Tuning a minibinder against an actinomycete polyketide cyclase

The target is a polyketide cyclase from Actinomycetes, possibly a single domain of it: MSSTSNFAAEHTIAAPLTAIYSTLCDIENTPSWNPAFTSAKATSTPGKFSIQALGLLRGTLELYQQADTVRMTITLPGLREESSWHLSSQGARTRVRHEIFQQGPLVALIGQHEASLVPGKRLSRLEQVVTTGSLA

The starting binder is an 89-residue helical miniprotein: MTIKELLKLLKKLLKIVRKYKKLLKKSKDKKKIKKAEKKVLKEINKVRFKVKEYLFGVEDPPEFLDEFENINPDDLEEVTKILIEEAEQ

Modelled complex:
Amino acid sequence: MSSTSNFAAEHTIAAPLTAIYSTLCDIENTPSWNPAFTSAKATSTPGKFSIQALGLLRGTLELYQQADTVRMTITLPGLREESSWHLSSQGARTRVRHEIFQQGPLVALIGQHEASLVPGKRLSRLEQVVTTGSLA
Amino acid sequence: MTIKELLKLLKKLLKIVRKYKKLLKKSKDKKKIKKAEKKVLKEINKVRFKVKEYLFGVEDPPEFLDEFENINPDDLEEVTKILIEEAEQ
């Protein structure tokens, strides 16, 4: 039985839903704002990406897009992550809820406290890249 | 910091985790177990700090534990072996 964590955070970002959605789905640019990713490259399979995490671990990301929800399944040696981003338009602003479920022995090294901070940290970086236009 | 330095820390952590697991099987002495847990925690924090330093540089102060967390030692051994294998590639 492997260690697990399940944490979430929510934040209202001063940007339109479409801008946030397109940023989340631009997986090859994820390393520019999400430091867990060292690299990401599309494969020949639509929605599937080859990734490197923590400068060391190679794996895959599968992207699932639905209306106002973006889900990702990440598989790395010692870790499986299921995450979601739920978007709700509030005029020129968007409420964003990010949920992260992680399973595997790598969770034991990350620790529950650090895992509890990750959704909020990702939301803060997403807000920064979307509102400042620093999409590299 | 080099990959060789990370490997040194990982191999030390693996040894200490295995020693801790042996102690858990053979002893019910709460003092000995608590002491071993502190040793494991210390080595975990060294690895977490070096991974953070290796990947991101030293931008933030360490956010490593000043409290004991419940950590599954079987998972810790497994992830340590995985990281050693990845680093040796």

The target site is mostly hydrophobic, built from helical Pro105, Leu106, Ala108, Leu109 and Ile110, strand residues Leu56 and Leu57, and loop residues Leu54 and Pro77. Its edges include the N-terminus, Met1 to Ser3, and the stretch from Gly111 to Glu114. The binder meets it with helices 2 and 4.

Nothing here has been assayed, so all structures and effects on binding are model predictions. Each variant is compared with the reference, the best binder so far.

Glu63Met/Ile71Leu/Leu76Trp/Ile82Thr is predicted to bind far worse than the starting design. Positions 63 and 71 remain peripheral, and Thr82 still touches target Pro77. On helix 4, Trp76 covers target Ala108 and Leu109, but neighboring Asp75 loses its hydrogen bond to the target's Ser3 backbone and its contact with Pro105. The bulky indole may unseat this end of the helix.

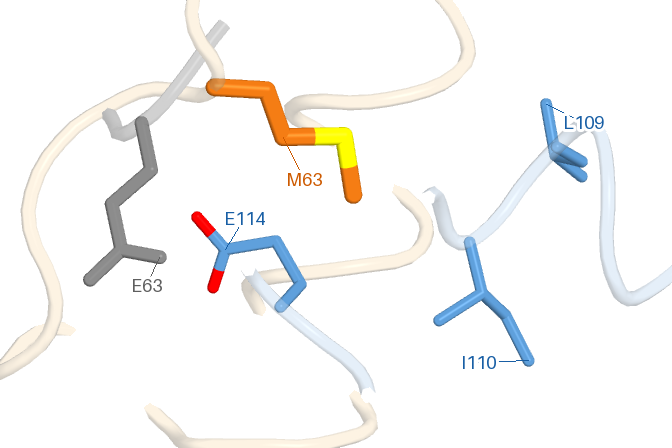
Glu63Met near target Leu109, Ile110 and Glu114, with the old binder overlaid on the new pose (old side chain gray, new orange, target blue). These views use one predicted model apiece and draw its polar contacts as dashes; only those that persist from model to model count as bonds in the text.

Arg48Tyr/Asp75Glu/Ile82Gln is expected to be a much weaker binder, and it cannot be placed reliably on the target. In the reference, Arg48 hydrogen-bonds to the backbone of target Leu109 and Ile110, Asp75 does so to target Ser3, and Ile82 lies against target Pro77. With all three changed and no dependable structure, the blame cannot be divided.

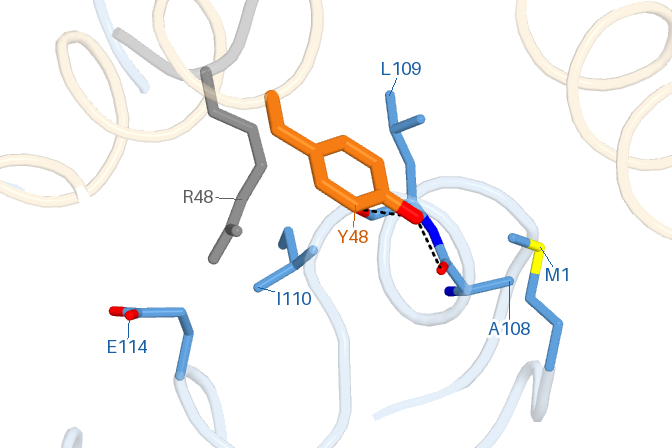
Arg48Tyr with target Met1, Ala108, Leu109, Ile110 and Glu114.

With Asp60Asn/Glu63Ala/Glu67Asp/Glu86Ala, predicted binding is improved, and this becomes the reference. Binder positions 60, 63 and 67 have little or no target contact before or after. Glu86 on helix 4 lies against target Leu56 and Leu57, whereas Ala86 touches just Leu56. Taking a carboxylate off leucines plausibly saves the cost of stripping away its water, though the binder's reduced negative charge could also matter.

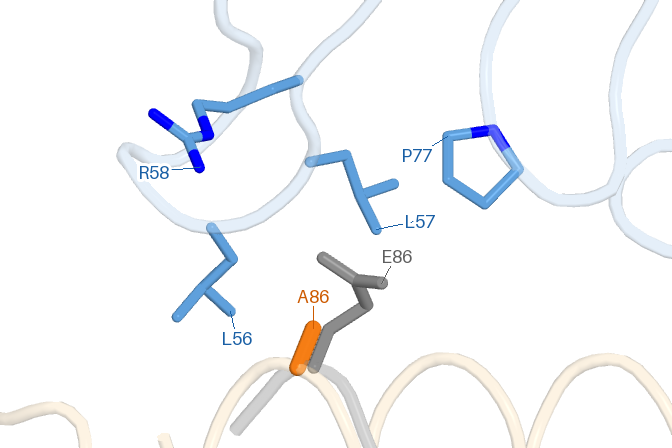
Glu86Ala with target Leu56, Leu57, Arg58 and Pro77.

Glu59Gln/Ile71Tyr/Asp75Asn is predicted to destabilize the complex severely. Loop position 59 has little to lose, and Tyr71 actually gains packing and a backbone hydrogen bond at target Ala108. Asn75, however, only grazes target Ser3, where the aspartate bonds to both backbone and side chain. A charged carboxylate is a better acceptor than an amide, which may explain the loss.

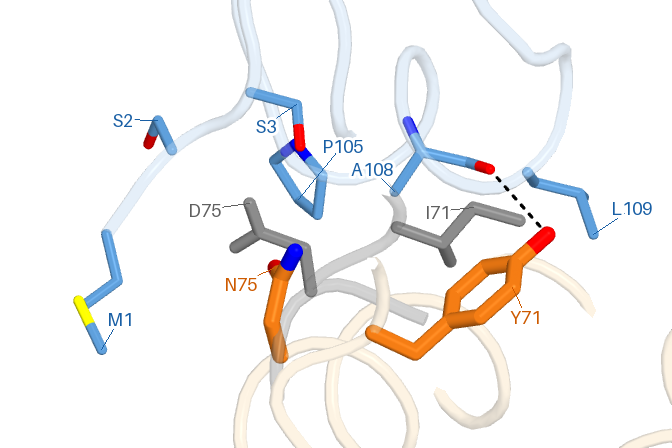
Asp75Asn and Ile71Tyr with target Ser3, Pro105 and Ala108.

Arg48Ala/Glu78Ala/Val79Ala is expected to help and is carried forward. Ala48 gives up the arginine's hydrogen bond to target Leu109, while Ala78 and Ala79 on helix 4 keep their predecessors' contacts, both with target Pro105 and Ala79 also with Leu106. Helix 2 engages differently: Lys52 now bonds to the target's Ile110 backbone and is no longer near the like charge of target Lys121, and Phe56 settles on target Leu54 and Ile110. Smaller side chains may let the binder seat more snugly.

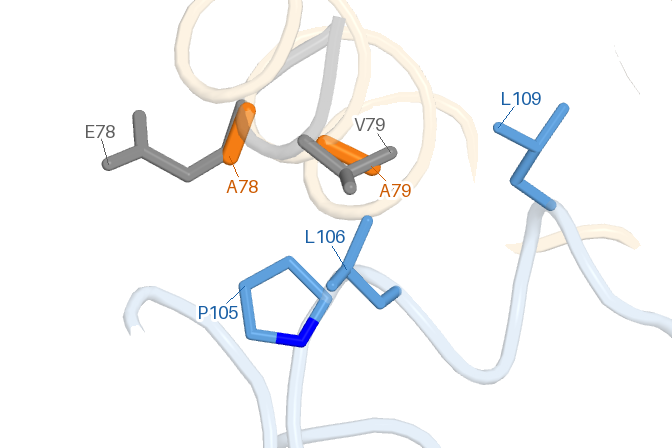
Val79Ala and Glu78Ala with target Pro105, Leu106 and Leu109.

Val51Glu/Lys52Phe/Val58Tyr leaves predicted binding essentially unchanged, so the reference stays. Glu51 and Phe52 on helix 2 make no lasting contact, forfeiting the lysine's hold on target Leu109 and Ile110, and loop position 58 trades target Glu114 for Lys121. The binder shifts, bringing its Ile44 and Phe64 onto target Leu109. That substitute hydrophobic packing may offset the losses.

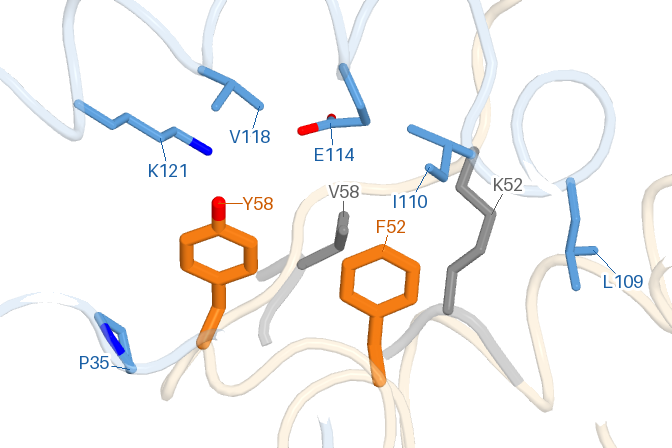
Lys52Phe and Val58Tyr with target Leu109, Ile110, Glu114 and Lys121.

Phe56Trp/Val58Leu/Asp66Leu/Asp75Ala is predicted to bind worse. Trp56 leaves target Leu54 and Ile110 for Lys121, Leu58 comes off target Glu114, and Leu66 only brushes target Leu109. Ala75 still touches target Pro105, but a methyl group cannot hydrogen-bond to Ser3. Both the lost packing and the lost polar anchor are plausible causes.

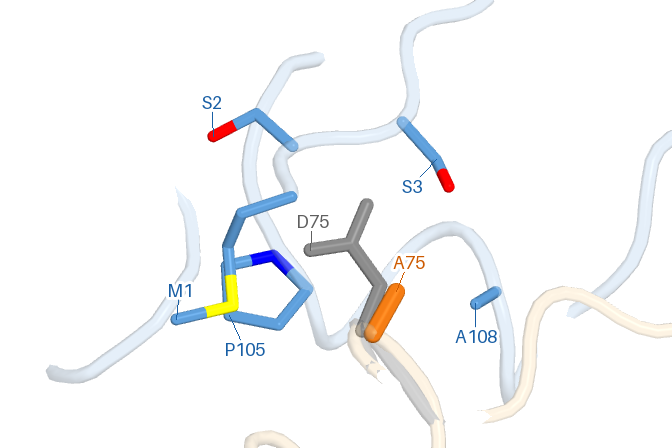
Asp75Ala with target Ser2, Ser3 and Pro105.

Leu6Lys/Lys52Glu/Leu76Met/Ala79Leu is expected to hurt badly, and no trustworthy binding mode emerges. Leu6 is marginal in the reference, but the other positions surround target Leu109 and Pro105. Leu79 may be too large for the gap over target Pro105 and Leu106, and glutamate at 52 cannot donate the lysine's side-chain hydrogen bonds.

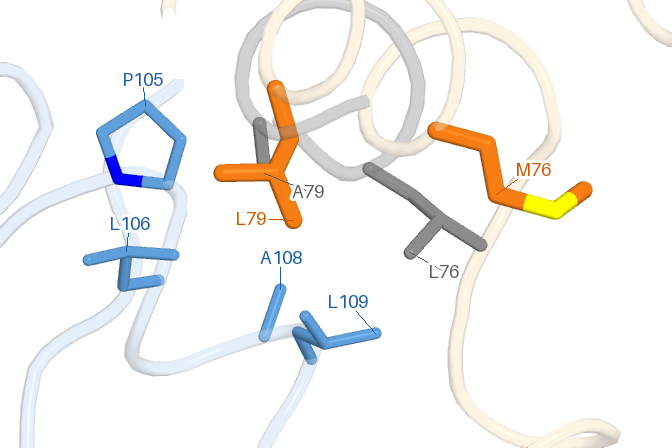
Ala79Leu and Leu76Met with target Pro105, Leu106, Ala108 and Leu109.

For Leu6Lys/Leu13Ala/Lys52Val/Ala78Gly, predicted binding is sharply reduced. Positions 6 and 13 on helix 1 lose faint contacts. Val52 lies against target Glu114 instead of bonding to Ile110, and Gly78 scarcely reaches target Pro105. The binder moves, and its Leu76 comes off target Leu109. Glycine offers no side chain for packing and tends to loosen helices, which may contribute.

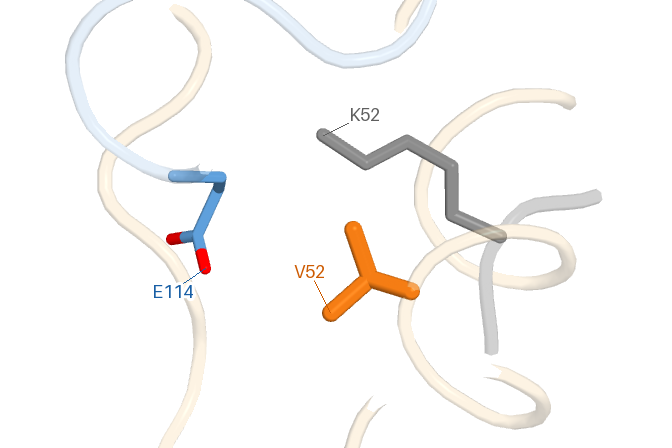
Lys52Val beside target Glu114, with the old binder overlaid on the new pose.

Leu6Tyr/Asp66Glu/Ala78Pro is expected to be a weaker binder. Tyr6 and Glu66 stay clear of the target, and Pro78 retains the contact with target Pro105. The binder shifts, however, pulling its Leu76 off target Leu109 and its Leu83 off target Leu57. Proline lacks a backbone NH and may distort helix 4, which carries both leucines.

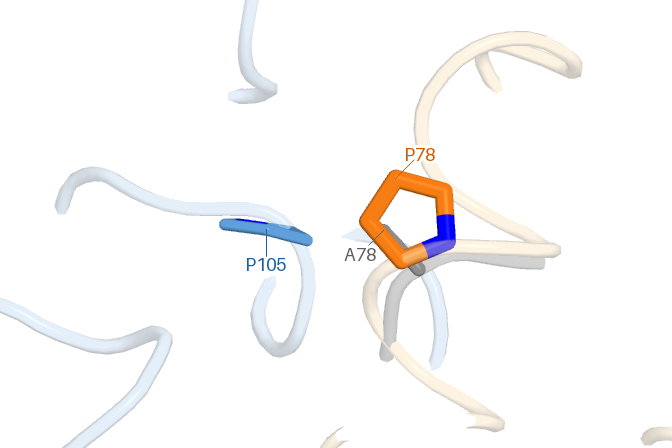
Ala78Pro against target Pro105.

Asp29Gly/Phe64His/Ile71Ala is predicted to stabilize the complex and takes over as the reference. All three sit in binder loops, and only Ala71 touches the target, lightly, at Ala108. The gains appear on helix 3, where Asp67 now lies against target Gly111 and bonds to the His113 backbone, and Phe68 covers target Leu109. Smaller residues on either side of this helix may let it approach, but the mutated residues' own contacts do not explain the result.

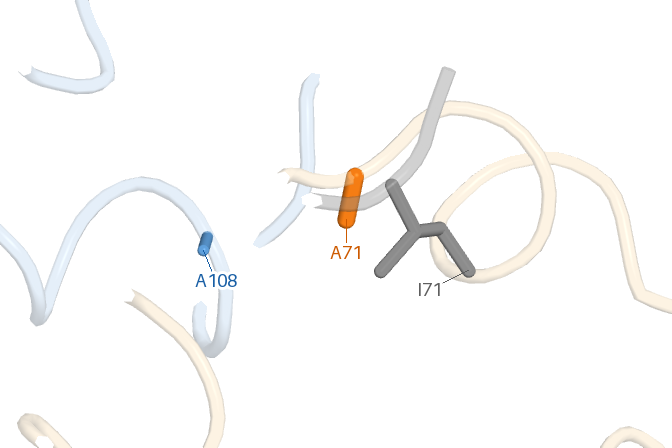
Ile71Ala near target Ala108.

Leu13Phe/Val58Ile/Leu76Ile/Ala78Thr is predicted to bind worse. Phe13 gains contact with target Leu109, while Ile58 and Thr78 keep their target partners, Glu114 and Pro105. Ile76 holds target Ala108 but no longer reaches Leu109. Isoleucine and threonine both branch next to the backbone, which may suit helix 4 less well than leucine and alanine.

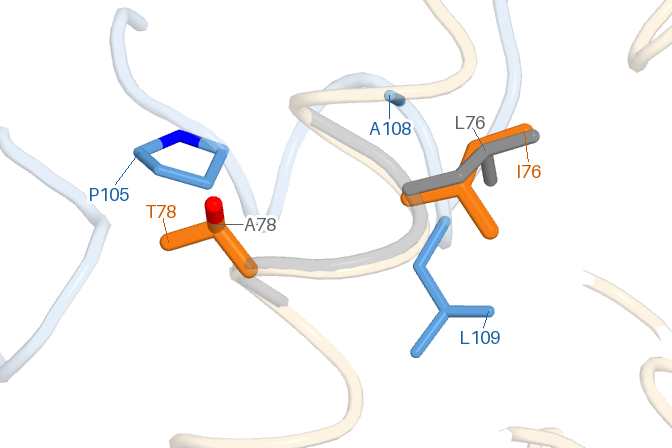
Leu76Ile and Ala78Thr with target Pro105, Ala108 and Leu109.

Leu6Val/Ala79Arg/Ala86Val is predicted to destabilize the complex drastically, leaving its arrangement uncertain. In the reference, Ala79 rests on target Pro105 and Leu106, and Ala86 on target Leu56, which Leu6 only skims. A long, charged arginine in the nonpolar space at 79 is the likeliest problem, in keeping with the earlier variant carrying leucine there.

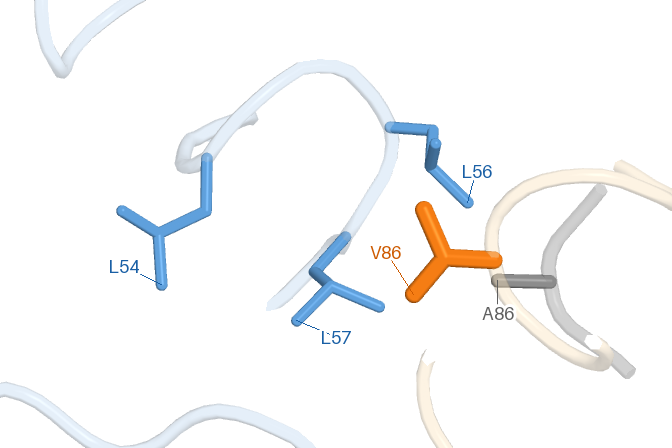
Ala86Val with target Leu54, Leu56 and Leu57, the variant overlaid on the reference pose.

Predicted binding is reduced with Leu55Phe/Phe56Leu/Asp67Asn/Asp75Glu. Phe55 adds contact with target Leu54, but Leu56 of the binder abandons target Leu54 and Ile110 for Glu114, and Asn67 loses target Gly111 and His113. Glu75 keeps the bonds to target Ser3 and also reaches the Ser2 backbone. The cost may therefore lie at binder positions 56 and 67.

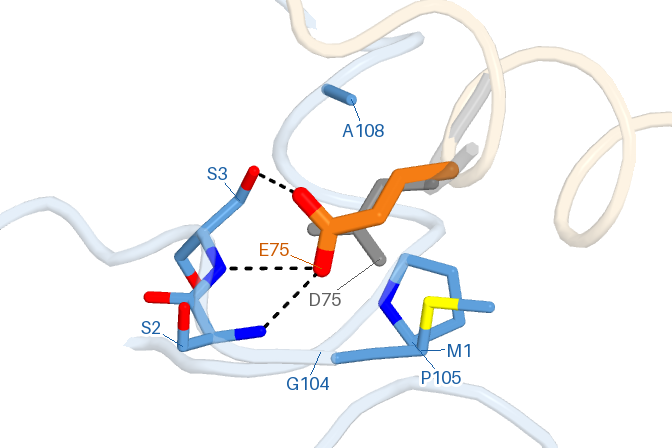
Asp75Glu with target Met1, Ser2, Ser3 and Pro105.

Gly29Ala/Asp75Phe/Ala87Val is expected to be a far weaker binder. Position 29 stays away from the interface, and Val87 firms up a contact with target Leu56. Phe75 spreads over the target's first three residues and Pro105 but makes no hydrogen bonds. Nonpolar bulk seems a poor substitute for an acceptor beside these polar groups.

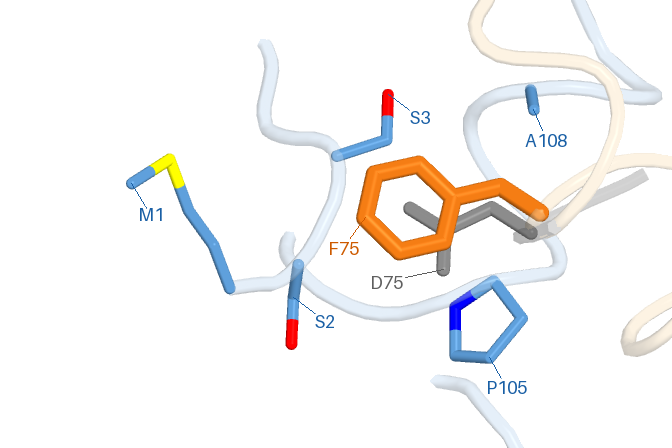
Asp75Phe with target Met1, Ser2, Ser3 and Pro105.

Asn72Tyr/Asp75Tyr/Leu76Val is predicted to bind much worse. Tyr72 loses the asparagine's light contacts, and Tyr75 bonds to the backbone of target Met1 and Ser2 instead of Ser3. The shorter Val76 hardly reaches target Ala108 and misses Leu109, while binder Phe68 and Lys52 lose packing on target Leu109 and Ile110. Bonds to a probably flexible chain end seem unable to repay these losses.

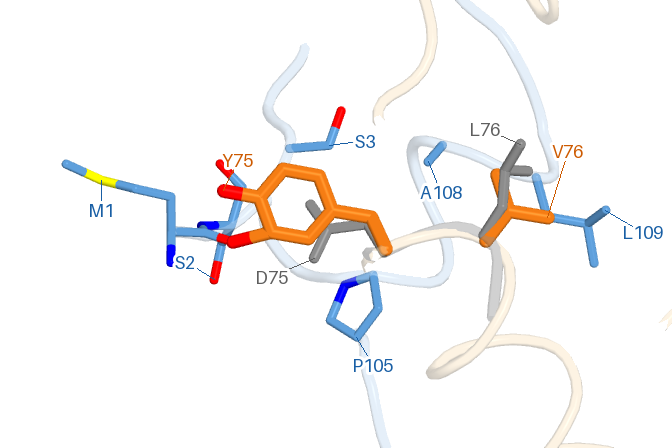
Asp75Tyr and Leu76Val with target Met1, Ser2, Ser3, Ala108 and Leu109.

The best design overall is Asp29Gly/Arg48Ala/Asp60Asn/Glu63Ala/Phe64His/Glu67Asp/Ile71Ala/Glu78Ala/Val79Ala/Glu86Ala, which has a confidently modelled interface and is predicted to bind far better than the start: MTIKELLKLLKKLLKIVRKYKKLLKKSKGKKKIKKAEKKVLKEINKVAFKVKEYLFGVENPPAHLDDFENANPDDLEAATKILIEAAEQ

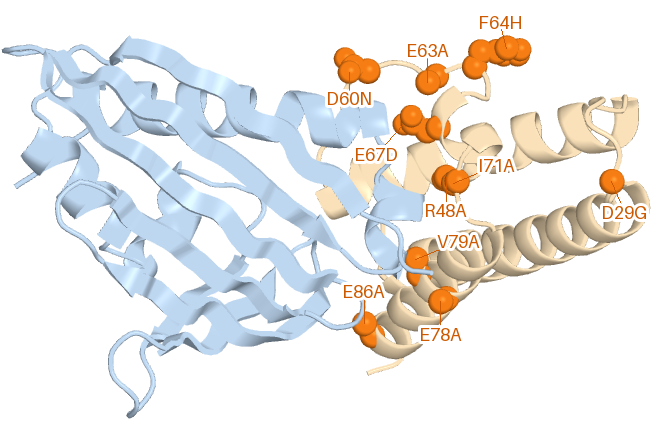
The final complex, with the target pale blue, the binder pale orange and side chains that differ from the start as orange spheres.

Because mutations always come in groups, these lessons are inferences. The predictions favor a close-fitting, nonpolar face on binder helix 4: alanine at 78 and 79 over target Pro105, Leu76 spanning target Ala108 and Leu109, Ile82 on target Pro77 and Pro105, Leu83 on target Leu57 and Leu106, and Ala86 on target Leu56. Binder Leu55, Phe56 and Phe68 extend the cover over target Leu56, Leu54, Ile110 and Leu109, helped perhaps by small residues at binder positions 48 and 71.

At the edges, the predictions favor hydrogen bonds from binder Asp75 to target Ser3, Asp67 to the target's His113 backbone, and Lys52 to the target's Ile110 backbone, although one shifted pose does about as well without the lysine. They argue against losing the carboxylate at binder position 75, replacing Leu76 or Phe56, putting long or charged side chains at 79, and putting glycine or proline at 78.